Side-chain changes in a minibinder against a HigA antidote protein

Our target is the HigA family addiction module antidote protein from Sutterellaceae.

Here is its sequence: MAKIFNPPHPGSILSEELECLGVSAREFARNLGVSASSITRILNESSPITPEMAVRIAAAISGPEPETWVSMQSDYDTWQAEQRIDVSHIRRYTLTETPETLPTR

And here is the 74-residue minibinder we start from: PSMEEIKAAFVETGYELINEVFALIMNGAPREEILAKLNELREHLEDMARVLGPEEPWLKIWIKLYEWLESKVQ

Structure prediction before any mutation:
């Protein structure tokens, strides 16, 4: 599987799409049947695009499919978590042998 | 055809190519097939820049999407 590096938050893509379309966040929220704050938090990259929201966005904008929005968000969240979480102390389990059966020297 | 019609055609084709690349990735297509479609998208962006100008607002969106899709194939 390919390694994702510094993926964009999908809110930045949506923000630029709305700008190109000349649609305000308030009008967009009204059309989608959600609160304006829900949209502005996504555009500010403070909230994720959830699968439900991805379906609503794809219904309104002829562009990325819902799965594309969700995949973009997942890549962003995973990369952000990888920057925060130190895993150097975590022991990897094996399927065929245990560490106590191997030489430690 | 008018400049508005040309721009609409570029935008429509751009998203078709983006969605095709993503579908190939998700369906586990051979890497060479995915890269060929990515190259089609890149050429489309270059054509759009040539015809409509490099400052066309839609290009910024698709450059971001192109770079994201390219990183998924890496």
């Amino acid at each position: 599987m390919a390694k994702i590096f510094n993926p964009p938050h999908p809110g930045s893509i949506l923000s630029e799409e709305l700008e190109c379309l000349g649609v305000s966040a308030r009008e967009f929220a009204r059309n989608l049947g959600v609160s304006a704050s829900s949209i502005t938090r996504i555009l500010n990259e403070s909230s994720p695009i959830t699968p439900e929201m991805a379906v609503r966005i794809a219904a309104a904008i002829s562009g990325p499919e819902p799965e594309t929005w969700v995949s973009m968000q997942s890549d962003y969240d995973t990369w952000q978590a990888e920057q925060r979480i130190d895993v150097s102390h975590i022991r990897r389990y094996t399927l065929t042998e245990t560490p106590e059966t191997l030489p430690t020297r | 055809p008018s400049m508005e019609e040309i721009k609409a055609a570029f935008v429509e084709t751009g998203y078709e190519l983006i969605n095709e690349v993503f579908a190939l990735i998700m369906n586990g297509a051979p890497r060479e097939e995915i890269l060929a479609k990515l190259n089609e998208l890149r050429e489309h962006l270059e054509d759009m820049a040539r015809v409509l100008g490099p400052e066309e607002p839609w290009l910024k969106i698709w450059i971001k999407l192109y770079e994201w899709l390219e990183s998924k194939v890496q």

Every structure and binding outcome that follows is a computed prediction, with no measurement behind it.

At each step we compare a variant with the best design so far, which I call the reference. We begin with F22H, in the binder's first helix, where Phe22 rests against the target's Glu67, Thr68 and Ser71. When F22H is introduced, predicted binding improves greatly. His22 keeps the same neighbors and adds hydrogen bonds to Thr68 and Ser71. The likely reason is that both target residues carry hydroxyl groups, which can pair with the nitrogens of histidine but find no such partner in phenylalanine. We carry this change forward as the new reference.

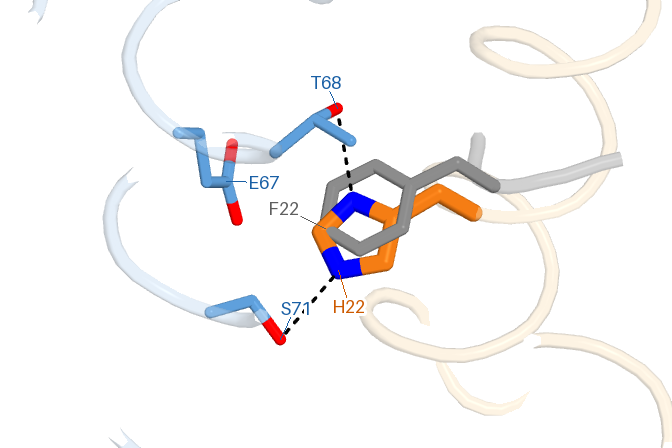
F22H, with the old side chain in gray, the new one in orange, and the target's Glu67, Thr68 and Ser71 in blue. These views use one predicted model apiece and draw its polar contacts as dashes; the description keeps to bonds found in a majority of the models.

Now we cross to the binder's third helix for W68I. Trp68 lies against the target's Thr68, Ser71 and Met72 and makes a hydrogen bond to its Asp75. The W68I variant is expected to bind far more weakly than the reference. Isoleucine touches the target's Ile4 and Pro8 instead, keeping none of those original contacts. A short, branched hydrocarbon probably cannot cover the same surface, and it has nothing to donate to Asp75. We keep the tryptophan.

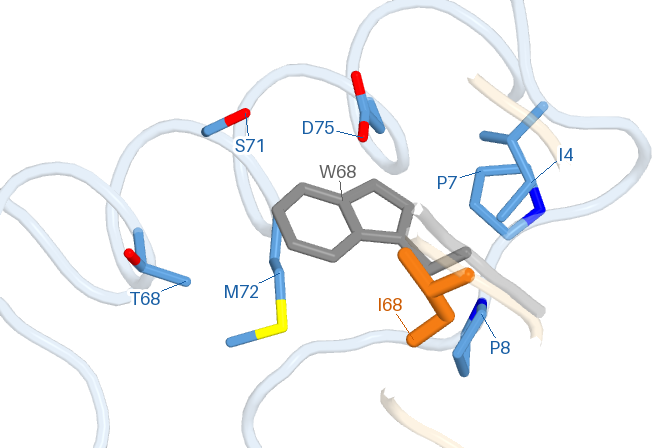
W68I among the target's Ile4, Pro8, Thr68, Ser71, Met72 and Asp75.

Back in the first helix, M26V replaces a methionine that only grazes the target's Glu67. Once valine is introduced, the binder is predicted to be neither tighter nor weaker. Val26 has no lasting contact with the target, while the binder's Tyr15 picks up one with the target's Ser62. Methionine seems to contribute little here, and the reference stays as it is.

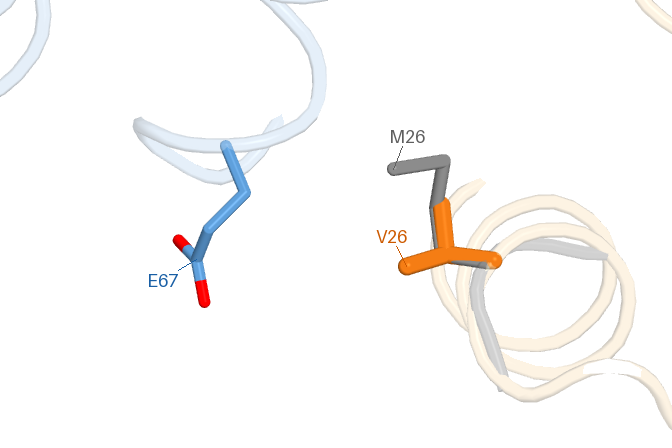
M26V beside the target's Glu67.

M26R takes that same methionine, at the fringe of the target's Glu67, and gives us a long, positively charged side chain. The thing to know about this change is that it leaves the modelled interaction about as strong as before. Arg26 does lean on Glu67, but no salt bridge appears. Meanwhile the binder's Asn19 loses a hydrogen bond to the target's Thr68, and His22 no longer packs against the target's Ser71. Small gains and losses may cancel, and Met26 stays.

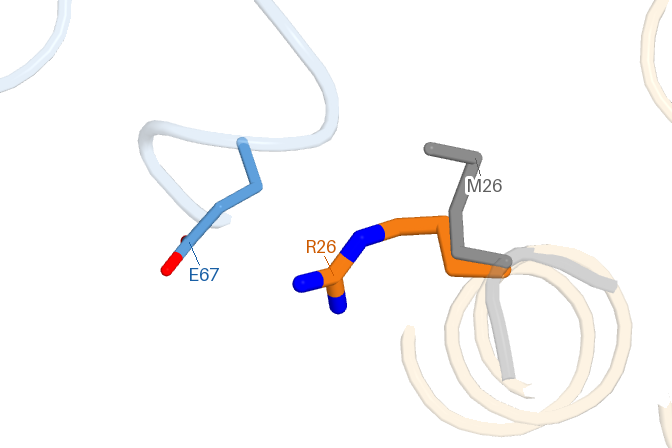
M26R beside the target's Glu67.

The next step is N19K, also in the first helix. Asn19 sits against a target loop at Pro64 and Glu65, making hydrogen bonds to the backbone of Gly63 and Glu65 and to nearby Thr68. If lysine is put here, the target is predicted to find the binder a looser partner. Lys19 forms a salt bridge with Glu65, but those hydrogen bonds disappear, as does the packing of the binder's His22 against the target's Ser71. Apparently a charge pair on a long, flexible side chain does not make up for a short polar group fitted to the backbone. We keep Asn19.

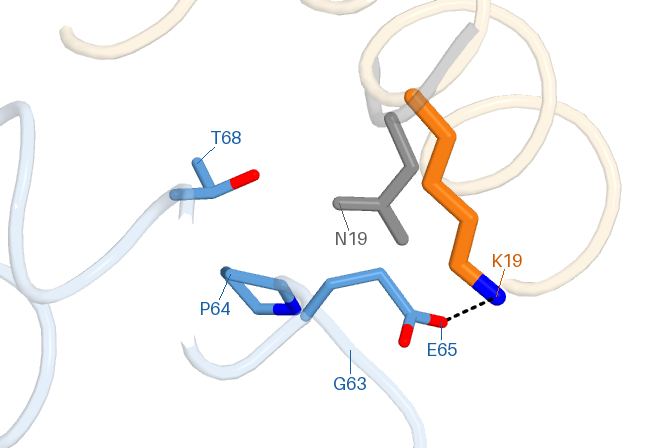
N19K with the target's Gly63, Pro64, Glu65 and Thr68.

In the third helix, L65D changes a leucine that nestles against the target's Ile13 and Met72. When this change enters the reference, predicted binding is greatly weakened. The variant cannot be placed on the target with any confidence, so I have no new contacts to describe. A reasonable inference is that a charged carboxylate pays heavily for giving up water beside these hydrophobic side chains. Leu65 stays.

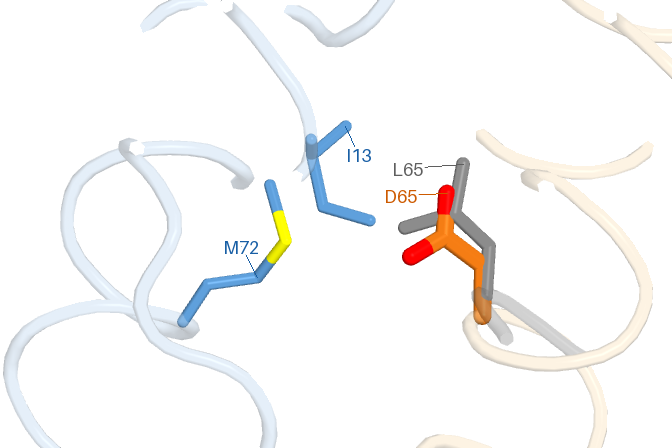
L65D, with the variant laid onto the reference's pose, beside the target's Ile13 and Met72.

Earlier along that helix we have K60H, where Lys60 just brushes the target's Glu16. This variant is expected to bind on par with the reference. His60 settles against Glu16 and makes a hydrogen bond to it, so a new contact need not bring a gain. Perhaps, at the rim of the interface, the bond merely replaces one with water. We leave the change behind.

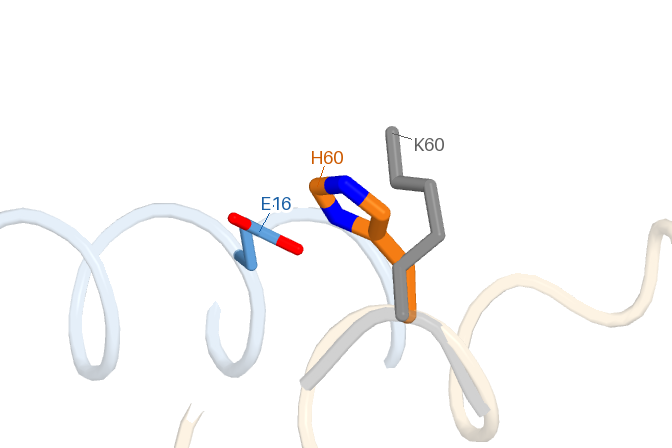
K60H next to the target's Glu16.

With W68H we return to the binder's tryptophan, which covers the target's Thr68, Ser71 and Met72 and bonds to its Asp75. Once histidine takes its place, the design becomes a much weaker binder in the prediction. His68 hydrogen-bonds to Ser71 and Asp75 and touches Ser71 and Met72, but no longer reaches Thr68. Elsewhere, the binder's Tyr15 and Leu65 gain contacts with the target loop, while its Asn19 loses the bond to Thr68 and its His22 lets go of Ser71. The smaller ring probably fills the site poorly and unsettles its neighbors, so the reference stands.

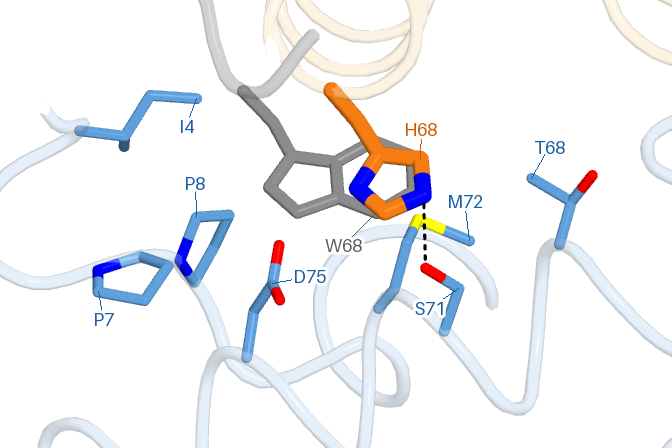
W68H with nearby target residues, including Thr68, Ser71, Met72 and Asp75.

W68M puts a flexible, hydrophobic chain where the tryptophan meets the target's Thr68, Ser71, Met72 and Asp75. What you should know about this change is that it sharply weakens the computed interaction. Met68 holds on only to the target's Met72, and a new hydrogen bond from the binder's Lys72 to the target's Ser71 does not compensate. Hydrophobic character alone appears insufficient, and we stay with Trp68.

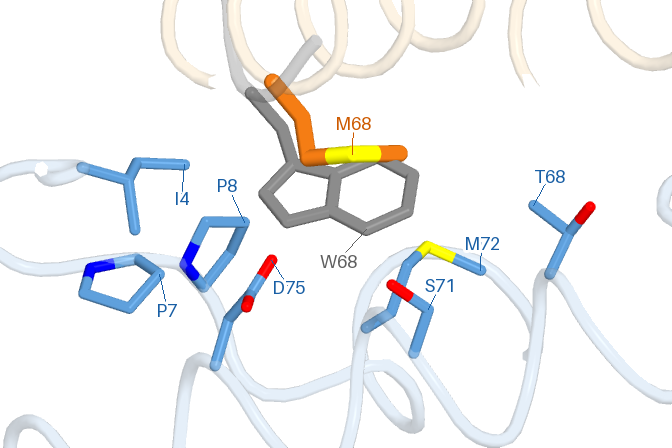
W68M in the region of the target's Pro8, Thr68, Ser71, Met72 and Asp75.

Now consider W68Y. Tyrosine has an aromatic ring and a hydrogen-bond donor, as does the tryptophan that spans the target's Thr68, Ser71 and Met72 and bonds to Asp75. If we build it in, the predicted result is a looser partner, though the loss is smaller than with isoleucine, histidine or methionine. Tyr68 lies against Ser71, Met72 and Asp75, with hydrogen bonds to Asp75 and to the backbone of Ser71 and Met72. Its contact with Thr68 is missing, and the binder's Asn19 loses its bond there too, although Tyr15 and Ile61 of the binder gain some packing. Tyrosine seems to replace only part of the broad indole ring, and we do not keep it.

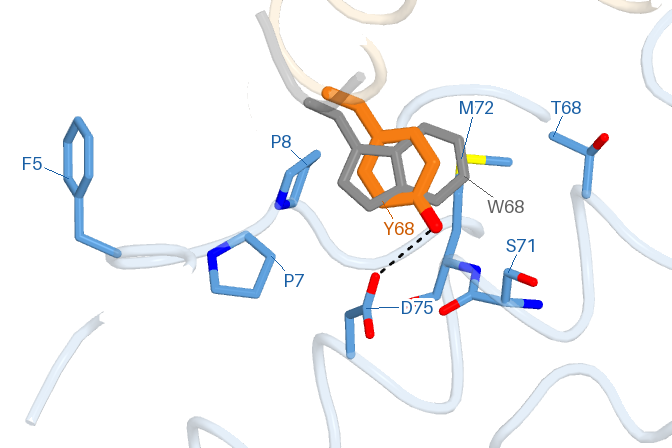
W68Y among the target's Phe5, Pro8, Thr68, Ser71, Met72 and Asp75.

H22L revisits the first helix, where His22 touches the target's Glu67, Thr68 and Ser71 and hydrogen-bonds to the latter pair. When leucine is introduced, modelled binding falls steeply. Leu22 still rests on Thr68 and Ser71, but its side chain can bond to neither. Taken with the original phenylalanine, this suggests that nonpolar contact is not enough at this position. His22 remains.

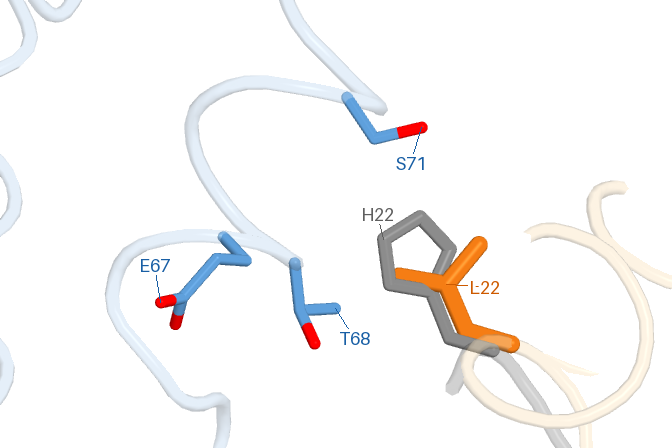
H22L facing the target's Glu67, Thr68 and Ser71.

Our next change is W62Q, in the third helix, where Trp62 makes no consistent contact with the target. The W62Q variant is expected to bind more strongly than the reference. Gln62 makes no consistent contact either, and the only addition is that the binder's Trp58 now reaches the target's Glu17. Removing a bulky neighbor might let Trp58 settle differently, but the contacts do not really explain the gain. We carry it forward, so the reference is now F22H/W62Q.

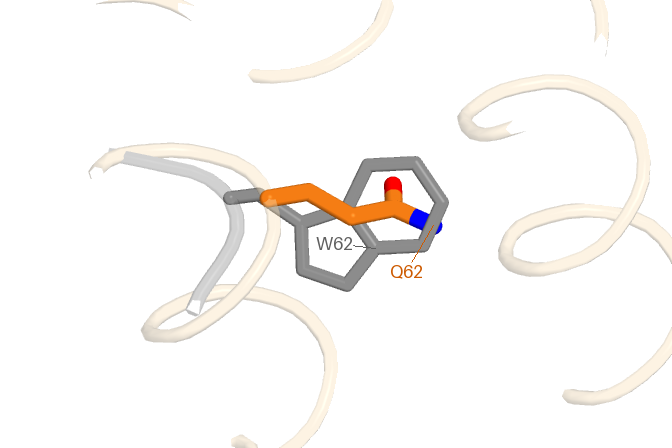
W62Q, with no target residue close enough to be drawn.

K64R changes a third-helix lysine that lies along the target's Ile13 and Glu16 and forms a salt bridge with Glu16. Once arginine is in place, the binder is computed to hold about as tightly as before. Arg64 preserves those interactions and adds a hydrogen bond to the target's Ser12. Either long, positive side chain seems able to do the job, and the reference keeps lysine.

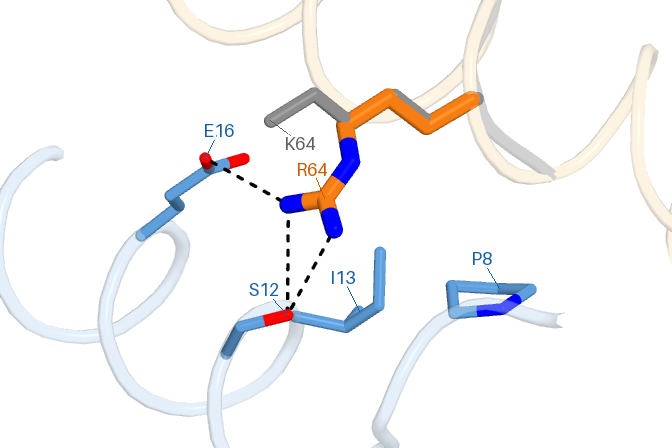
K64R with the target's Pro8, Ser12, Ile13 and Glu16.

At the binder's C-terminus, Q74F replaces a glutamine that has only a glancing contact with the target's Ala2. The point about Q74F is that it leaves predicted binding essentially alone. Phe74 finds no stable contact, presumably because the end of the chain is too loosely positioned to hold a ring against the target. We keep Gln74.

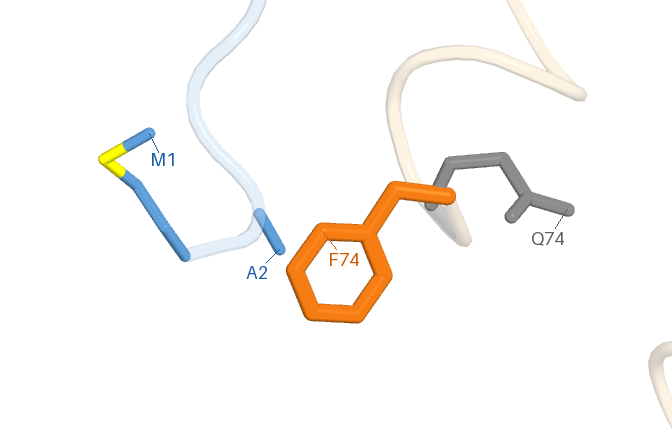
Q74F near the target's Met1 and Ala2.

W68H now comes up again, this time with Gln62 present. In this reference, the binder's Trp68 touches the target's Pro8 as well as Thr68, Ser71 and Met72, and still bonds to Asp75. If histidine is engineered in here, the target is expected to find a looser partner, though the drop is less severe than before. His68 touches and hydrogen-bonds to Asp75 and loses the rest. That bond apparently cannot stand in for the wide coverage of tryptophan, which we retain.

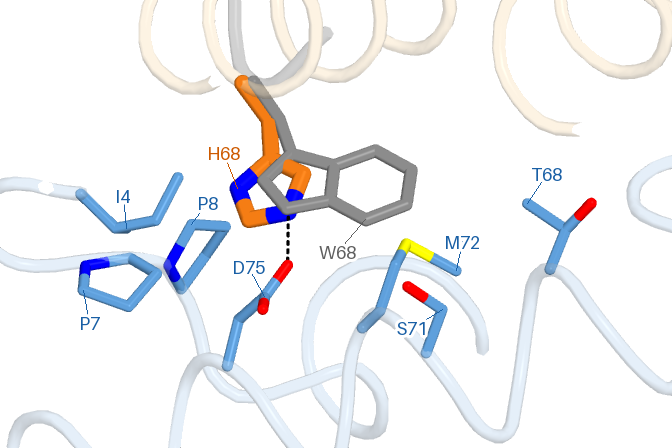
W68H with the target's Pro8, Thr68, Ser71, Met72 and Asp75.

Q74I puts a branched hydrophobic residue in place of the terminal glutamine that skims the target's Ala2. When it is introduced, computed binding is essentially unchanged. Like phenylalanine, Ile74 has no persistent contact with the target, which supports the idea that this position lies outside the working interface. The reference is unchanged too.

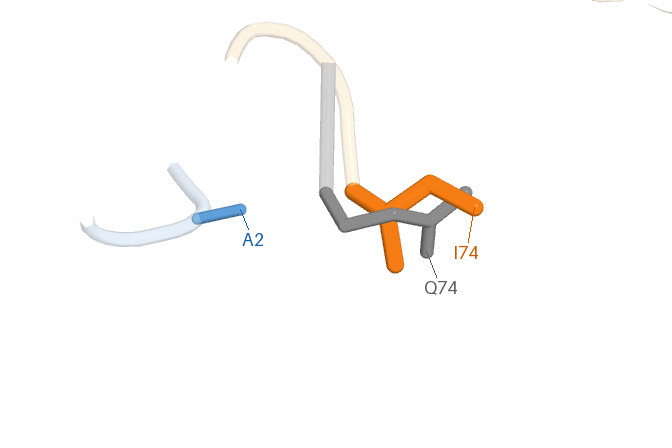
Q74I near the target's Ala2.

H22N swaps a ring for a small amide, at the position where His22 rests on the target's Glu67, Thr68 and Ser71 and hydrogen-bonds to Thr68 and Ser71. This variant is predicted to bind about as well as the reference. Asn22 gives up the packing but keeps both hydrogen bonds. Since histidine and asparagine fare alike, while phenylalanine and leucine fare much worse, those bonds are probably what matters most here. With no clear gain, we stay with His22.

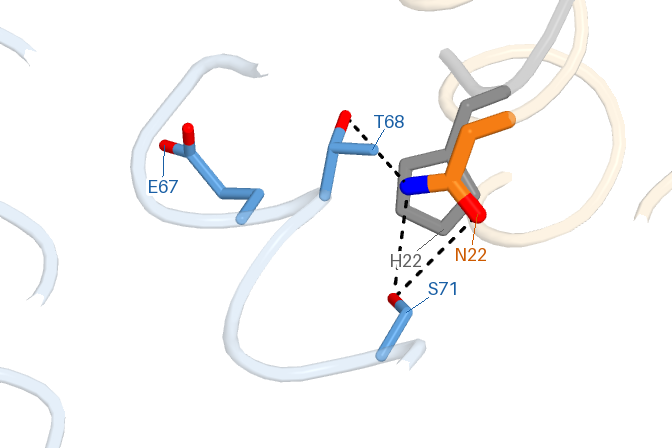
H22N facing the target's Glu67, Thr68 and Ser71.

N19D keeps the shape of the binder's Asn19 and adds a negative charge. Recall that Asn19 sits against the target's Pro64 and Glu65, bonding to Thr68 and to the backbone of Gly63 and Glu65. Once aspartate is introduced, the modelled binder is neither tighter nor weaker. Asp19 loses the bond to Gly63 and comes close to the like charge of Glu65, yet it keeps the packing and the other hydrogen bonds. Set beside the lysine result, this suggests that short reach and hydrogen-bond geometry count for more here than charge. Asn19 stays.

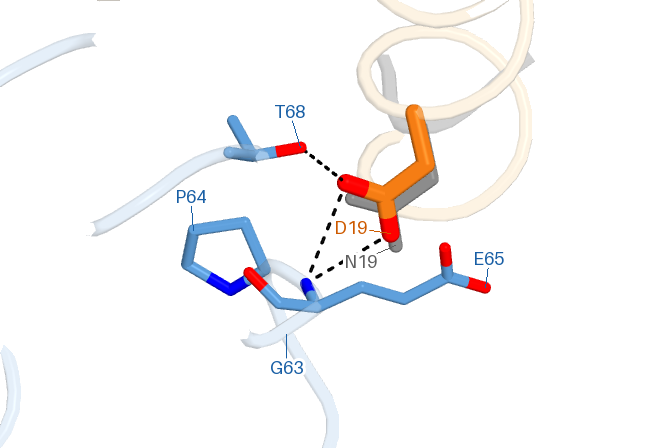
N19D with the target's Gly63, Pro64, Glu65 and Thr68.

That leaves F22H/W62Q as the best design overall, with a confidently modelled interface and predicted binding far better than at the start.

Its sequence is: PSMEEIKAAFVETGYELINEVHALIMNGAPREEILAKLNELREHLEDMARVLGPEEPWLKIQIKLYEWLESKVQ

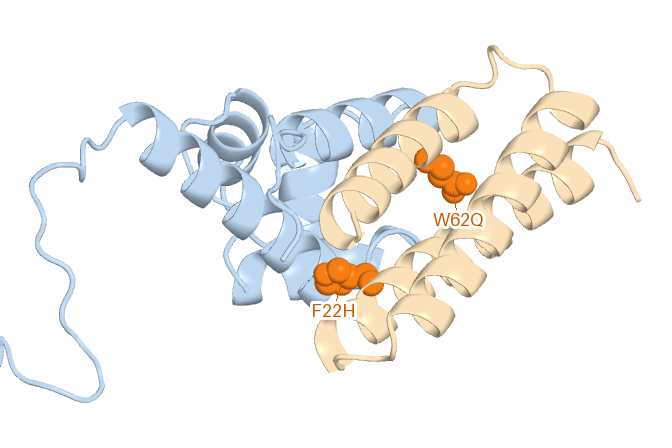
The whole final complex, with the target in pale blue, the binder in pale orange, and the side chains changed by F22H/W62Q as orange spheres.

So what does this target want from a binder? On the first helix, the predictions favor well-placed polar groups. Position 22 does best with histidine or asparagine, bonding to the target's Thr68 and Ser71. Position 19 takes a short asparagine or aspartate that fits the backbone of the target loop. Nearby, the binder's Tyr15 covers the target's Gly63 and Pro64 and bonds to its Glu17, though no step tests it.

On the third helix, the predictions favor tryptophan at 68, combining broad coverage with a hydrogen bond to the target's Asp75, and a hydrophobic leucine at 65, facing the target's Ile13 and Met72. Lysine or arginine at 64 pairs with the target's Glu16, and glutamine is preferred to tryptophan at 62, apparently for indirect reasons. The binder's Trp58, Ile61 and Lys72, also untested, complete the interface: the first two pack along the target helix around Glu17, and Lys72 forms a salt bridge with Asp75.

The changes tried at binder positions 26, 60 and 74 make little difference. What the predictions tell us to avoid is a nonpolar side chain at 22, a long lysine at 19, a negative charge at 65, and a smaller substitute for the tryptophan at 68.